The binder covers a patch of β-strands and neighboring loops on an SRCR domain-containing protein from Actinomycetes, a surface that mixes aromatic, small nonpolar and charged side chains. The starting design has 73 residues and three helices. All structures and changes in binding described here come from computation, not experiment.

Target sequence: MTRGKKLVATAGLSAAFVLGFASTAHALGSGPLNLDNGTGHFSGQWEFYPQGTGHGGLHVWGSVCDDSADGNGVYGQGRVHGLSWSSQRGDSNGSAAGCGSENREFYDSATTYSSYGYYQVCTDDLGSDTCDVSARLNR

Starting binder sequence: NKEEEIKKEVEDDIKMLAEMAGKLGNPEKLGKLMIEDLKELFPDNPEEIEKYKKVIEKIVEKSKKELEEKKAQ

In silico complex, binder last:
């Protein structure tokens, strides 16, 4: 083992290179997801299913929460690239603060597997909604 | 071809950003994340990165103005 050069101690240089690629190759995208639009928030997780597994697509689960008790409902929506936003889900009771449950798969199309998706949390506001949208959630 | 598919996806993302411009609570956050994605999507094409970055920045500025107008209502 040489302290002045990391090449010998990096029999793991190739292994670190392989581990980096192997981790990327074996792990579909997943992670925590936290969104906050100022009056509502989502707190949970996301993951992608493999291509060809049942319906495939983006799985999002957690809580859609209304942080304000004064009238506006809060909802979540998800999608994969190439498809439209899902139906709204969450705490739609605008008269009370609280949380609804999210646990949906946003499927790939029958013929096309998307490489990424999105989720958003919106407050249903007078005039137009206010939303916080995720970055790409990469498969 | 793969590069054309990536361009279409980026243009679709930009279309989504534009359609949501009046709804975004923090348009700068999303715009910054999209611009960072461009660097990974076009690692060998700085001209494409700059082209799409400018479009995203214009939409973000429009979205910020719309958000401020909405808050004033």
């Amino acid at each position: 083992m040489t302290r002045g050069k990391k090449l010998v101690a990096t029999a793991g240089l190739s292994a670190a290179f392989v581990l980096g690629f192997a981790s990327t190759a074996h792990a579909l995208g997943s992670g925590p997801l936290n969104l906050d639009n100022g009056t509502g928030h989502f707190s949970g997780q996301w993951e992608f299913y493999p291509q060809g597994t049942g319906h495939g697509g983006l799985h999002v689960w957690g809580s859609v929460c209304d942080d304000s008790a004064d009238g506006n409902g809060v909802y979540g929506q998800g999608r994969v690239h190439g498809l439209s936003w899902s139906s709204q889900r969450g705490d739609s009771n605008g008269s009370a603060a609280g949380c609804g449950s999210e646990n949906r798969e946003f499927y790939d199309s029958a013929t096309t597997y998307s490489s990424y998706g999105y989720y958003q949390v919106c407050t249903d506001d007078l005039g137009s909604d206010t939303c916080d949208v995720s970055a790409r959630l990469n498969r | 071809n793969k590069e054309e598919e990536i361009k279409k996806e980026v243009e679709d993302d930009i279309k989504m950003l534009a359609e949501m411009a009046g709804k975004l609570g923090n348009p700068e956050k999303l715009g910054k994340l999209m611009i960072e994605d461009l660097k990974e999507l076009f690692p060998d094409n700085p001209e494409e990165i700059e082209k799409y970055k400018k479009v995203i920045e214009k939409i973000v500025e429009k979205s910020k103005k719309e958000l401020e107008e909405k808050k004033a209502q």

Every replacement is in the binder, and each mutant is built from, and compared with, the best design so far.

## Mutant 1: D12Y and K29N

Binder D12, in helix 1, hydrogen-bonds to target H81, and binder K29, in helix 2, forms a salt bridge with target D132. The predicted effect of D12Y with K29N on binding is a large reduction. The mutant cannot be placed reliably on the target, so its contacts are unknown. Tyrosine is much bulkier than aspartate and asparagine is uncharged, so either polar link may be lost.

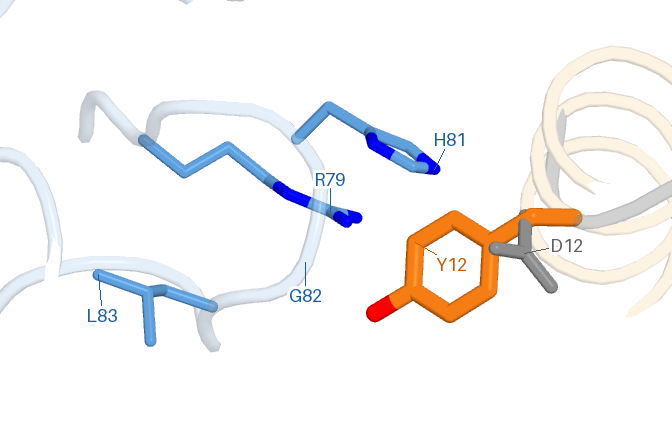
D12Y, overlaid on the earlier pose, near target R79, H81 and L83, with the old side chain gray, the new one orange and target residues blue. The close-ups each come from a single predicted structure, whose polar contacts are dashed; the discussion ignores those that don't recur across predictions.

## Mutant 2: D13T and M20L

Both positions are in helix 1. D13 hydrogen-bonds to target Y116 and Y118 and pairs with target R136, while M20 rests against target C131 and V133. The computed outcome of D13T with M20L is strongly negative for binding, and no dependable pose emerges. Threonine probably cannot reproduce the carboxylate's network, and branched leucine may fit less well than flexible methionine.

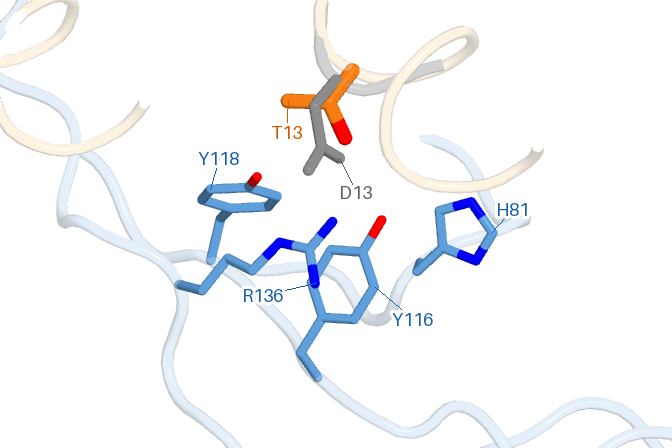
D13T, overlaid on the earlier pose, near target H81, Y116, Y118 and R136.

## Mutant 3: M20L and L24Y

M20 lies against target C131 and V133, which binder L24, in the loop after helix 1, only grazes. The M20L/L24Y variant is predicted to be a far worse binder than the starting design. Its placement is uncertain. Sharing M20L with mutant 2 casts suspicion on leucine, although a large tyrosine could also crowd this target strand.

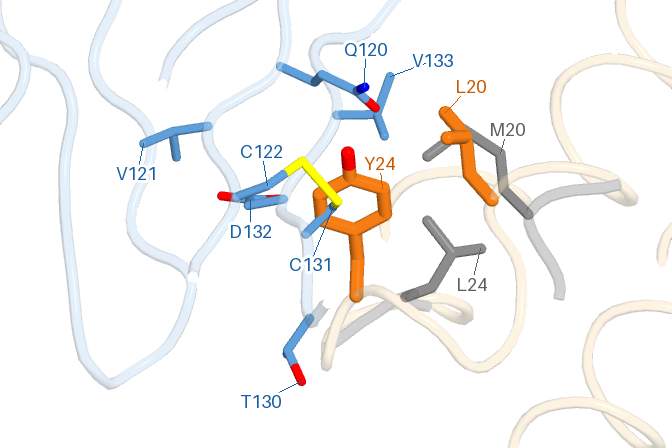
M20L and L24Y, overlaid on the earlier pose, near target Q120, C131 and V133.

## Mutant 4: E9Q and K23T

E9, in helix 1, lies against target H81 and Y116 and hydrogen-bonds to Y116 through backbone. Loop residue K23 touches target D129 and makes a backbone-to-backbone hydrogen bond with target C131. Together, E9Q and K23T seem to hurt predicted binding, and the pose becomes unreliable. Glutamine keeps the shape of glutamate but not its charge, which may matter; β-branched threonine might also disturb the loop's backbone pairing.

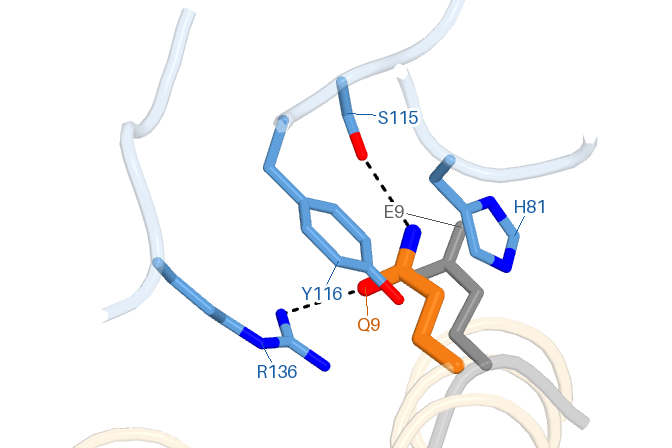
E9Q near target H81, S115, Y116 and R136.

## Mutant 5: M20H and K29H

M20 supplies nonpolar contact with target C131 and V133, and K29 supplies the charge opposite target D132. The modeling suggests that M20H with K29H greatly loosens binding. No trustworthy complex is obtained. Histidine is rigid, polar and mostly neutral, so it is plausibly a poor substitute for both a pliable hydrophobic chain and a long cationic one.

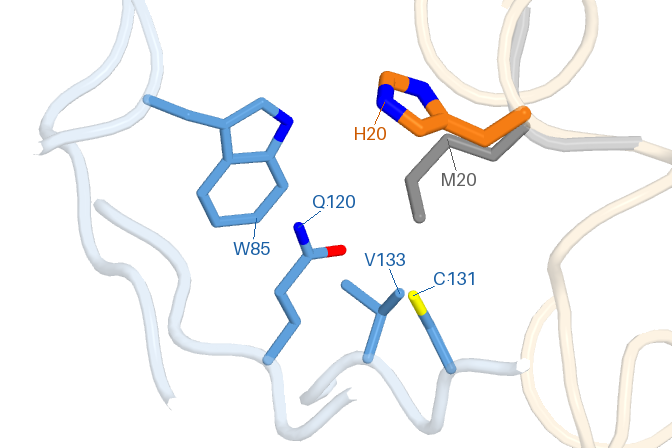
M20H, overlaid on the earlier pose, near target W85, Q120, C131 and V133.

## Mutant 6: E5L and L41D

E5, in helix 1, has no persistent contact with the target, and L41, in helix 2, just brushes target R136. Consider E5L with L41D, a pair that is predicted to improve binding. Both are carried forward in the new best design so far.

L5 stays out of the interface, whereas D41 forms a salt bridge with target R136. Binder D37 now lies against that arginine, and binder D13 gives up its bridge to it while settling against target Y118. Binder M16 gains contact with target R79, and K23 loses contact with target D129. An acid in place of a hydrophobe beside arginine is the likeliest source of the gain, though E5L may contribute.

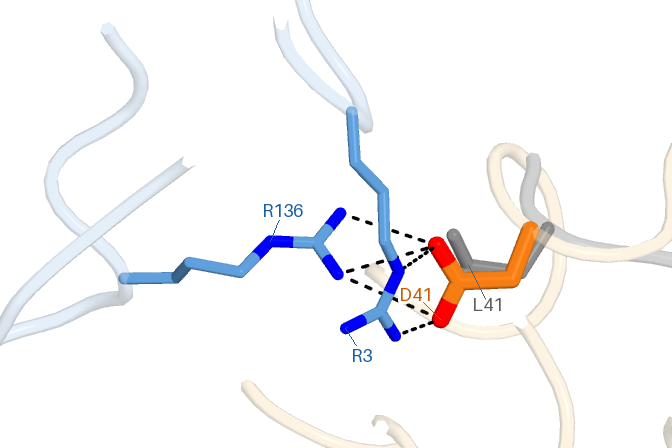
L41D near target R3 and R136.

## Mutant 7: G25S and L33F

Loop residue G25 pairs its backbone with that of target C131, and L33, in helix 2, sits against target A135. Judged against the best design so far, now mutant 6, the predicted effect of G25S with L33F is a large reduction in binding. The mutant has no well-defined pose. Both replacements add volume at the interface, but the available contacts do not explain the loss.

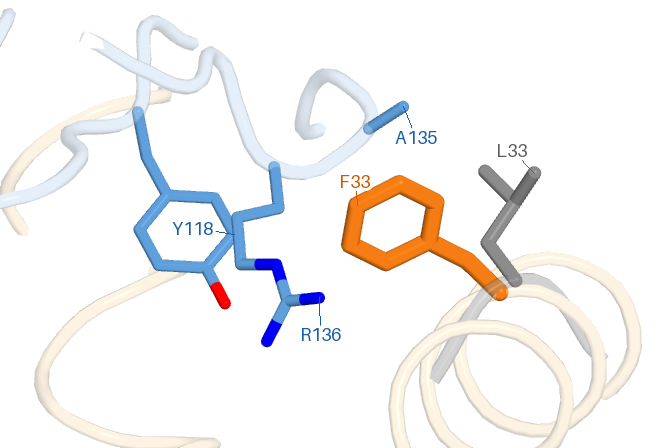
L33F, overlaid on the earlier pose, near target Y118, A135 and R136.

## Mutant 8: G25Y and L33M

The same positions change again: G25, bonded to the backbone of target C131, and L33, beside target A135. The computed outcome for G25Y with L33M is sharply negative for binding, with no credible placement. Methionine is a mild substitution for leucine, so the likelier cause is a tyrosine ring where the binder loop approaches the target strand closely.

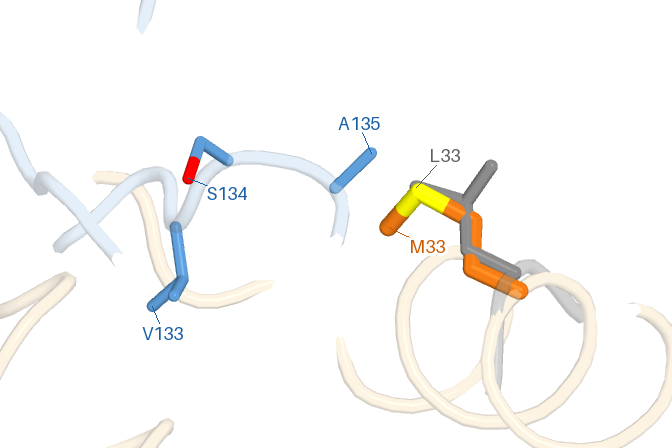
L33M, overlaid on the earlier pose, near target V133, S134 and A135.

## Mutant 9: E9K and D13V

E9 contacts target H81 and Y116, and D13 hydrogen-bonds to and lies against target Y116 and Y118. The E9K/D13V variant is expected to be a much poorer binder than the best design so far. Its position on the target is unresolved. Valine cannot accept the tyrosines' hydrogen bonds, and lysine reverses a charge near target arginines; either could account for the loss.

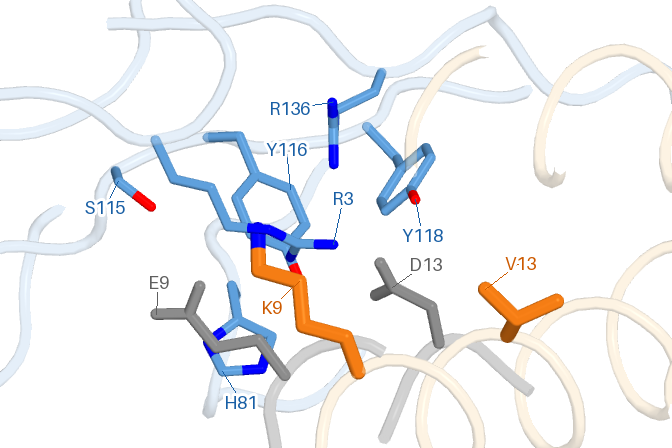
E9K and D13V, overlaid on the earlier pose, near target R3, H81, Y116, Y118 and R136.

## Mutant 10: E9R and L30V

E9 touches target H81 and Y116, with a backbone hydrogen bond to the latter, and L30, in helix 2, leans on target V133. The E9R and L30V changes seem to hurt predicted binding severely.

R9 still touches target Y116 but loses the hydrogen bond and the contact with H81, while V30 still reaches target V133. Binder D13 regains its bridge to target R136, and M20 shifts from target C131 to V133. Positive charge at position 9 may be unwelcome, as in mutant 9, and the shorter valine may let the packing slip.

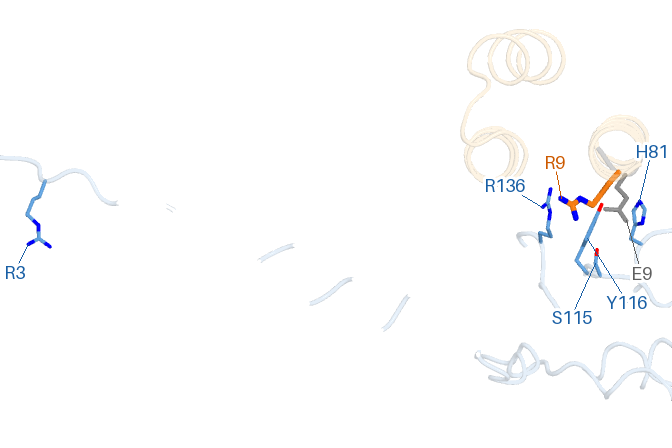
E9R near target R3, H81, Y116 and R136.

## Mutant 11: V10N and D12E

V10, in helix 1, makes no lasting target contact, while D12 touches and hydrogen-bonds to target H81. The modeling suggests that V10N with D12E loosens binding substantially, and it yields no reliable pose. Glutamate keeps the charge but may be too long for the histidine contact. Asparagine, a poor helix former, could instead weaken the binder's own fold.

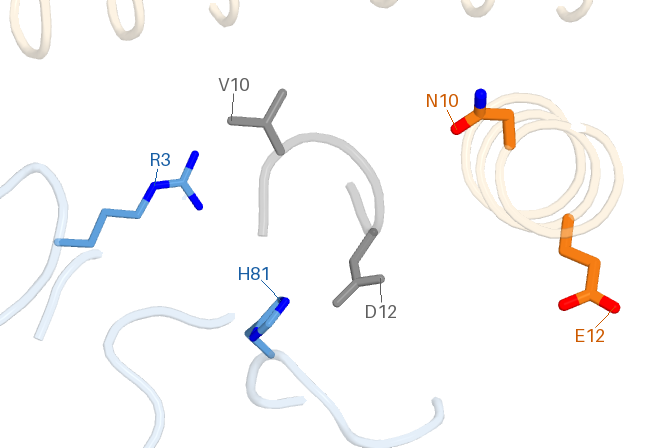
V10N and D12E, overlaid on the earlier pose, near target R3 and H81.

## Mutant 12: M16Q and E40D

M16, in helix 1, rests against target R79 and Y118, and E40, in helix 2, makes only glancing contact with target R136. Consider M16Q with E40D, which is predicted to worsen binding greatly. The complex is poorly determined. A polar amide probably suits the tyrosine ring less well than methionine does, and aspartate shortens the reach toward the arginine.

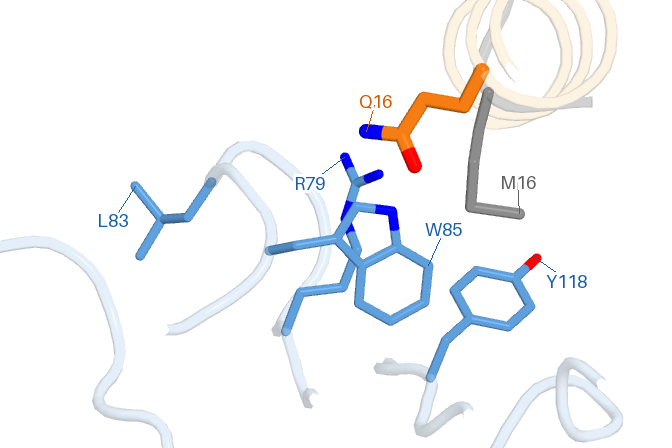
M16Q, overlaid on the earlier pose, near target R79, L83, W85 and Y118.

## Mutant 13: L33F and V55E

L33 sits against target A135, while V55, in helix 3, lies outside the interface. The predicted effect of L33F with V55E on binding is an improvement, and both replacements enter the best design so far.

F33 keeps the contact with target A135, and E55 stays clear of the target. The ring may cover the small alanine more fully, or E55 may act through the binder's fold or charge; the contacts do not settle this. Mutant 7 also carries L33F, so the result evidently depends on the accompanying replacement.

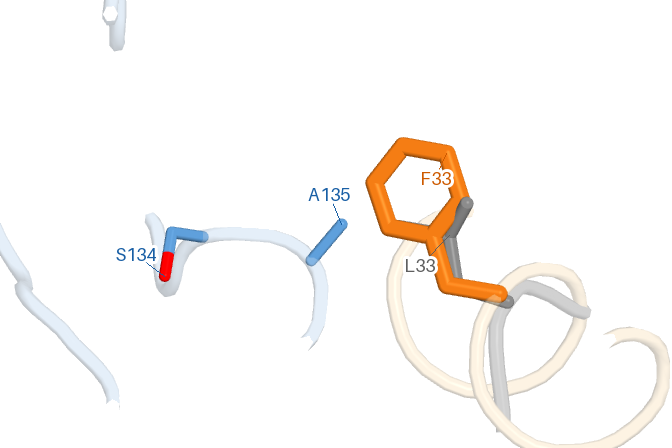
L33F near target S134 and A135.

## Mutant 14: G22K and D37E

Loop residue G22 skims target S128 and D129, and D37, in helix 2, lies against target R136 and forms a salt bridge with it. Relative to mutant 13, the computed outcome of G22K with D37E is negative for binding.

K22 only grazes target S128. E37 still touches R136 but trades the salt bridge for a hydrogen bond to its backbone. Binder D12 gains contact with target H81, and E9 loses a salt bridge with target R3. The longer acid may sit less well against R136, or the loop may need glycine's flexibility.

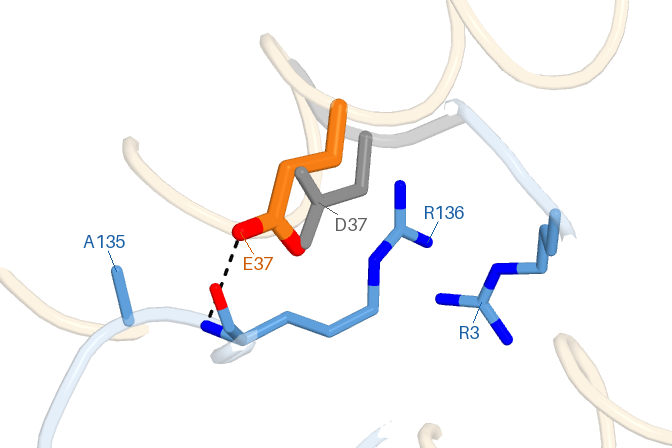
D37E near target R3, A135 and R136.

## Mutant 15: K2R and G25S

K2, at the start of helix 1, touches target M1, and G25 pairs with the backbone of target C131. The K2R/G25S variant is predicted to be a better binder than mutant 13, and it becomes the best design so far.

R2 has no regular target contact, and binder E9 loses its bridge to target R3. S25 preserves the backbone pairing, adds a hydrogen bond to the C131 backbone and touches target N37. A small hydroxyl side chain plausibly reinforces the loop's attachment, though K2R is not tested separately. G25S and L33F, so unfavorable in mutant 7, now coexist; this design differs from that one only by K2R and V55E, and the contacts do not explain the reversal.

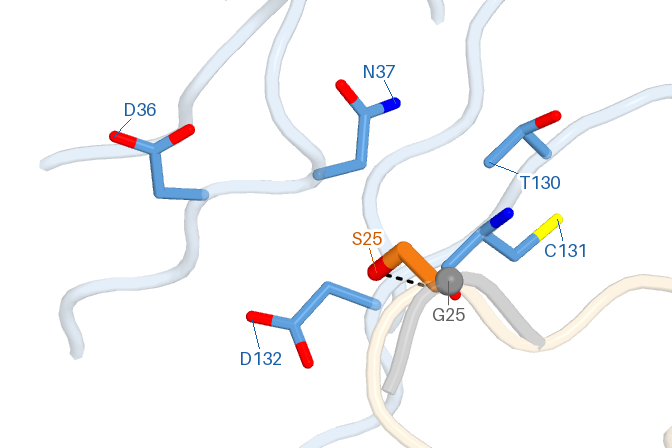
G25S near target D36, N37, T130, C131 and D132.

## Mutant 16: G22F and D37E

G22 lies at the fringe of target S128, and D37 is paired with target R136. Compared with mutant 15, G22F with D37E seems to hurt predicted binding badly.

F22 gains no real contact, while E37 keeps the salt bridge this time. Binder E40, however, loses its bridge to R136, L30 leaves target V133, and M20 moves from target C131 to W85 and V133. These shifts suggest a disturbed fit. As in mutant 14, the loss of glycine and the longer acid cannot be disentangled.

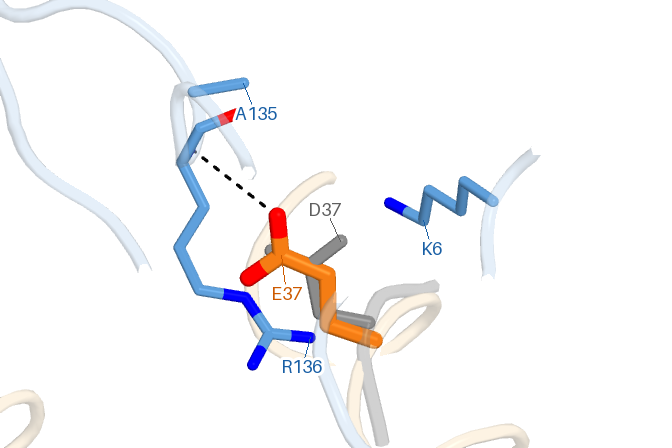
D37E near target K6, A135 and R136.

## Mutant 17: E9L and K29Y

E9 lies against target Y116 and hydrogen-bonds to it through backbone, and K29 pairs with target D132. The modeling suggests that E9L with K29Y loosens binding greatly, leaving no convincing pose. Both replacements remove a charge, and tyrosine cannot form the salt bridge, which fits the other losses at these positions.

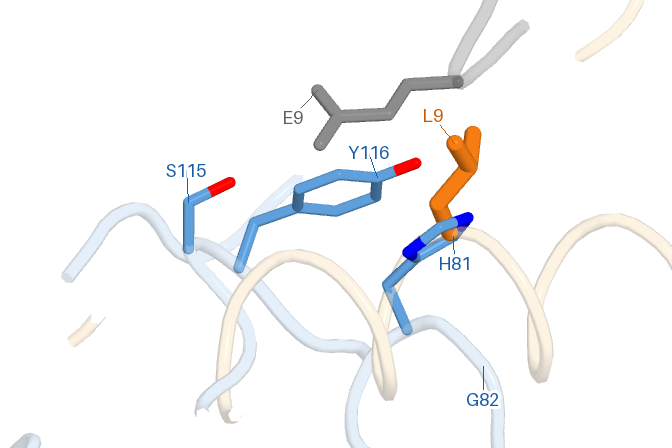
E9L, overlaid on the earlier pose, near target H81, S115 and Y116.

## The final design and the target's preferences

The best design overall is mutant 15, which carries K2R, E5L, G25S, L33F, L41D and V55E. Its interface is modeled with confidence, and its predicted binding is far better than that of the starting design.

Final binder sequence: NREELIKKEVEDDIKMLAEMAGKLSNPEKLGKFMIEDLKEDFPDNPEEIEKYKKEIEKIVEKSKKELEEKKAQ

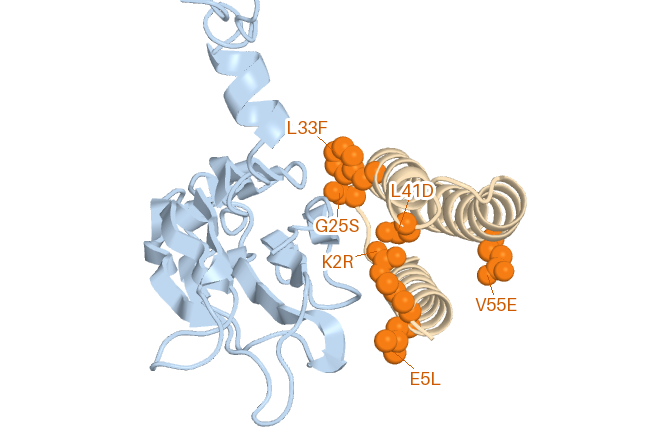
The final complex, with the target pale blue, the binder pale orange and side chains that differ from the start shown as orange spheres.

Because replacements come in pairs, preferences at single positions are inferences. On binder helix 1, the predictions favor E9 against target Y116, and short acids at 12 and 13 to hydrogen-bond with target H81 and with Y116 and Y118, respectively. They favor flexible, nonpolar methionines at 16, against target R79 and Y118, and at 20, against target C131.

In the binder loop, K23 and a small residue at 25, serine in the final context, pair with the backbone of target C131. On helix 2, the predictions favor lysine at 29 for target D132, hydrophobic L30 and F33 over target V133 and A135, and the acids D37, E40 and D41 around target R136. Binder K70, never varied, hydrogen-bonds to target S128 and T130.

The predictions disfavor mutants that remove or reverse the charges at binder positions 9, 13 and 29, change the length of the interface acids, replace either interface methionine, or put bulky side chains at loop positions 22, 24 and 25.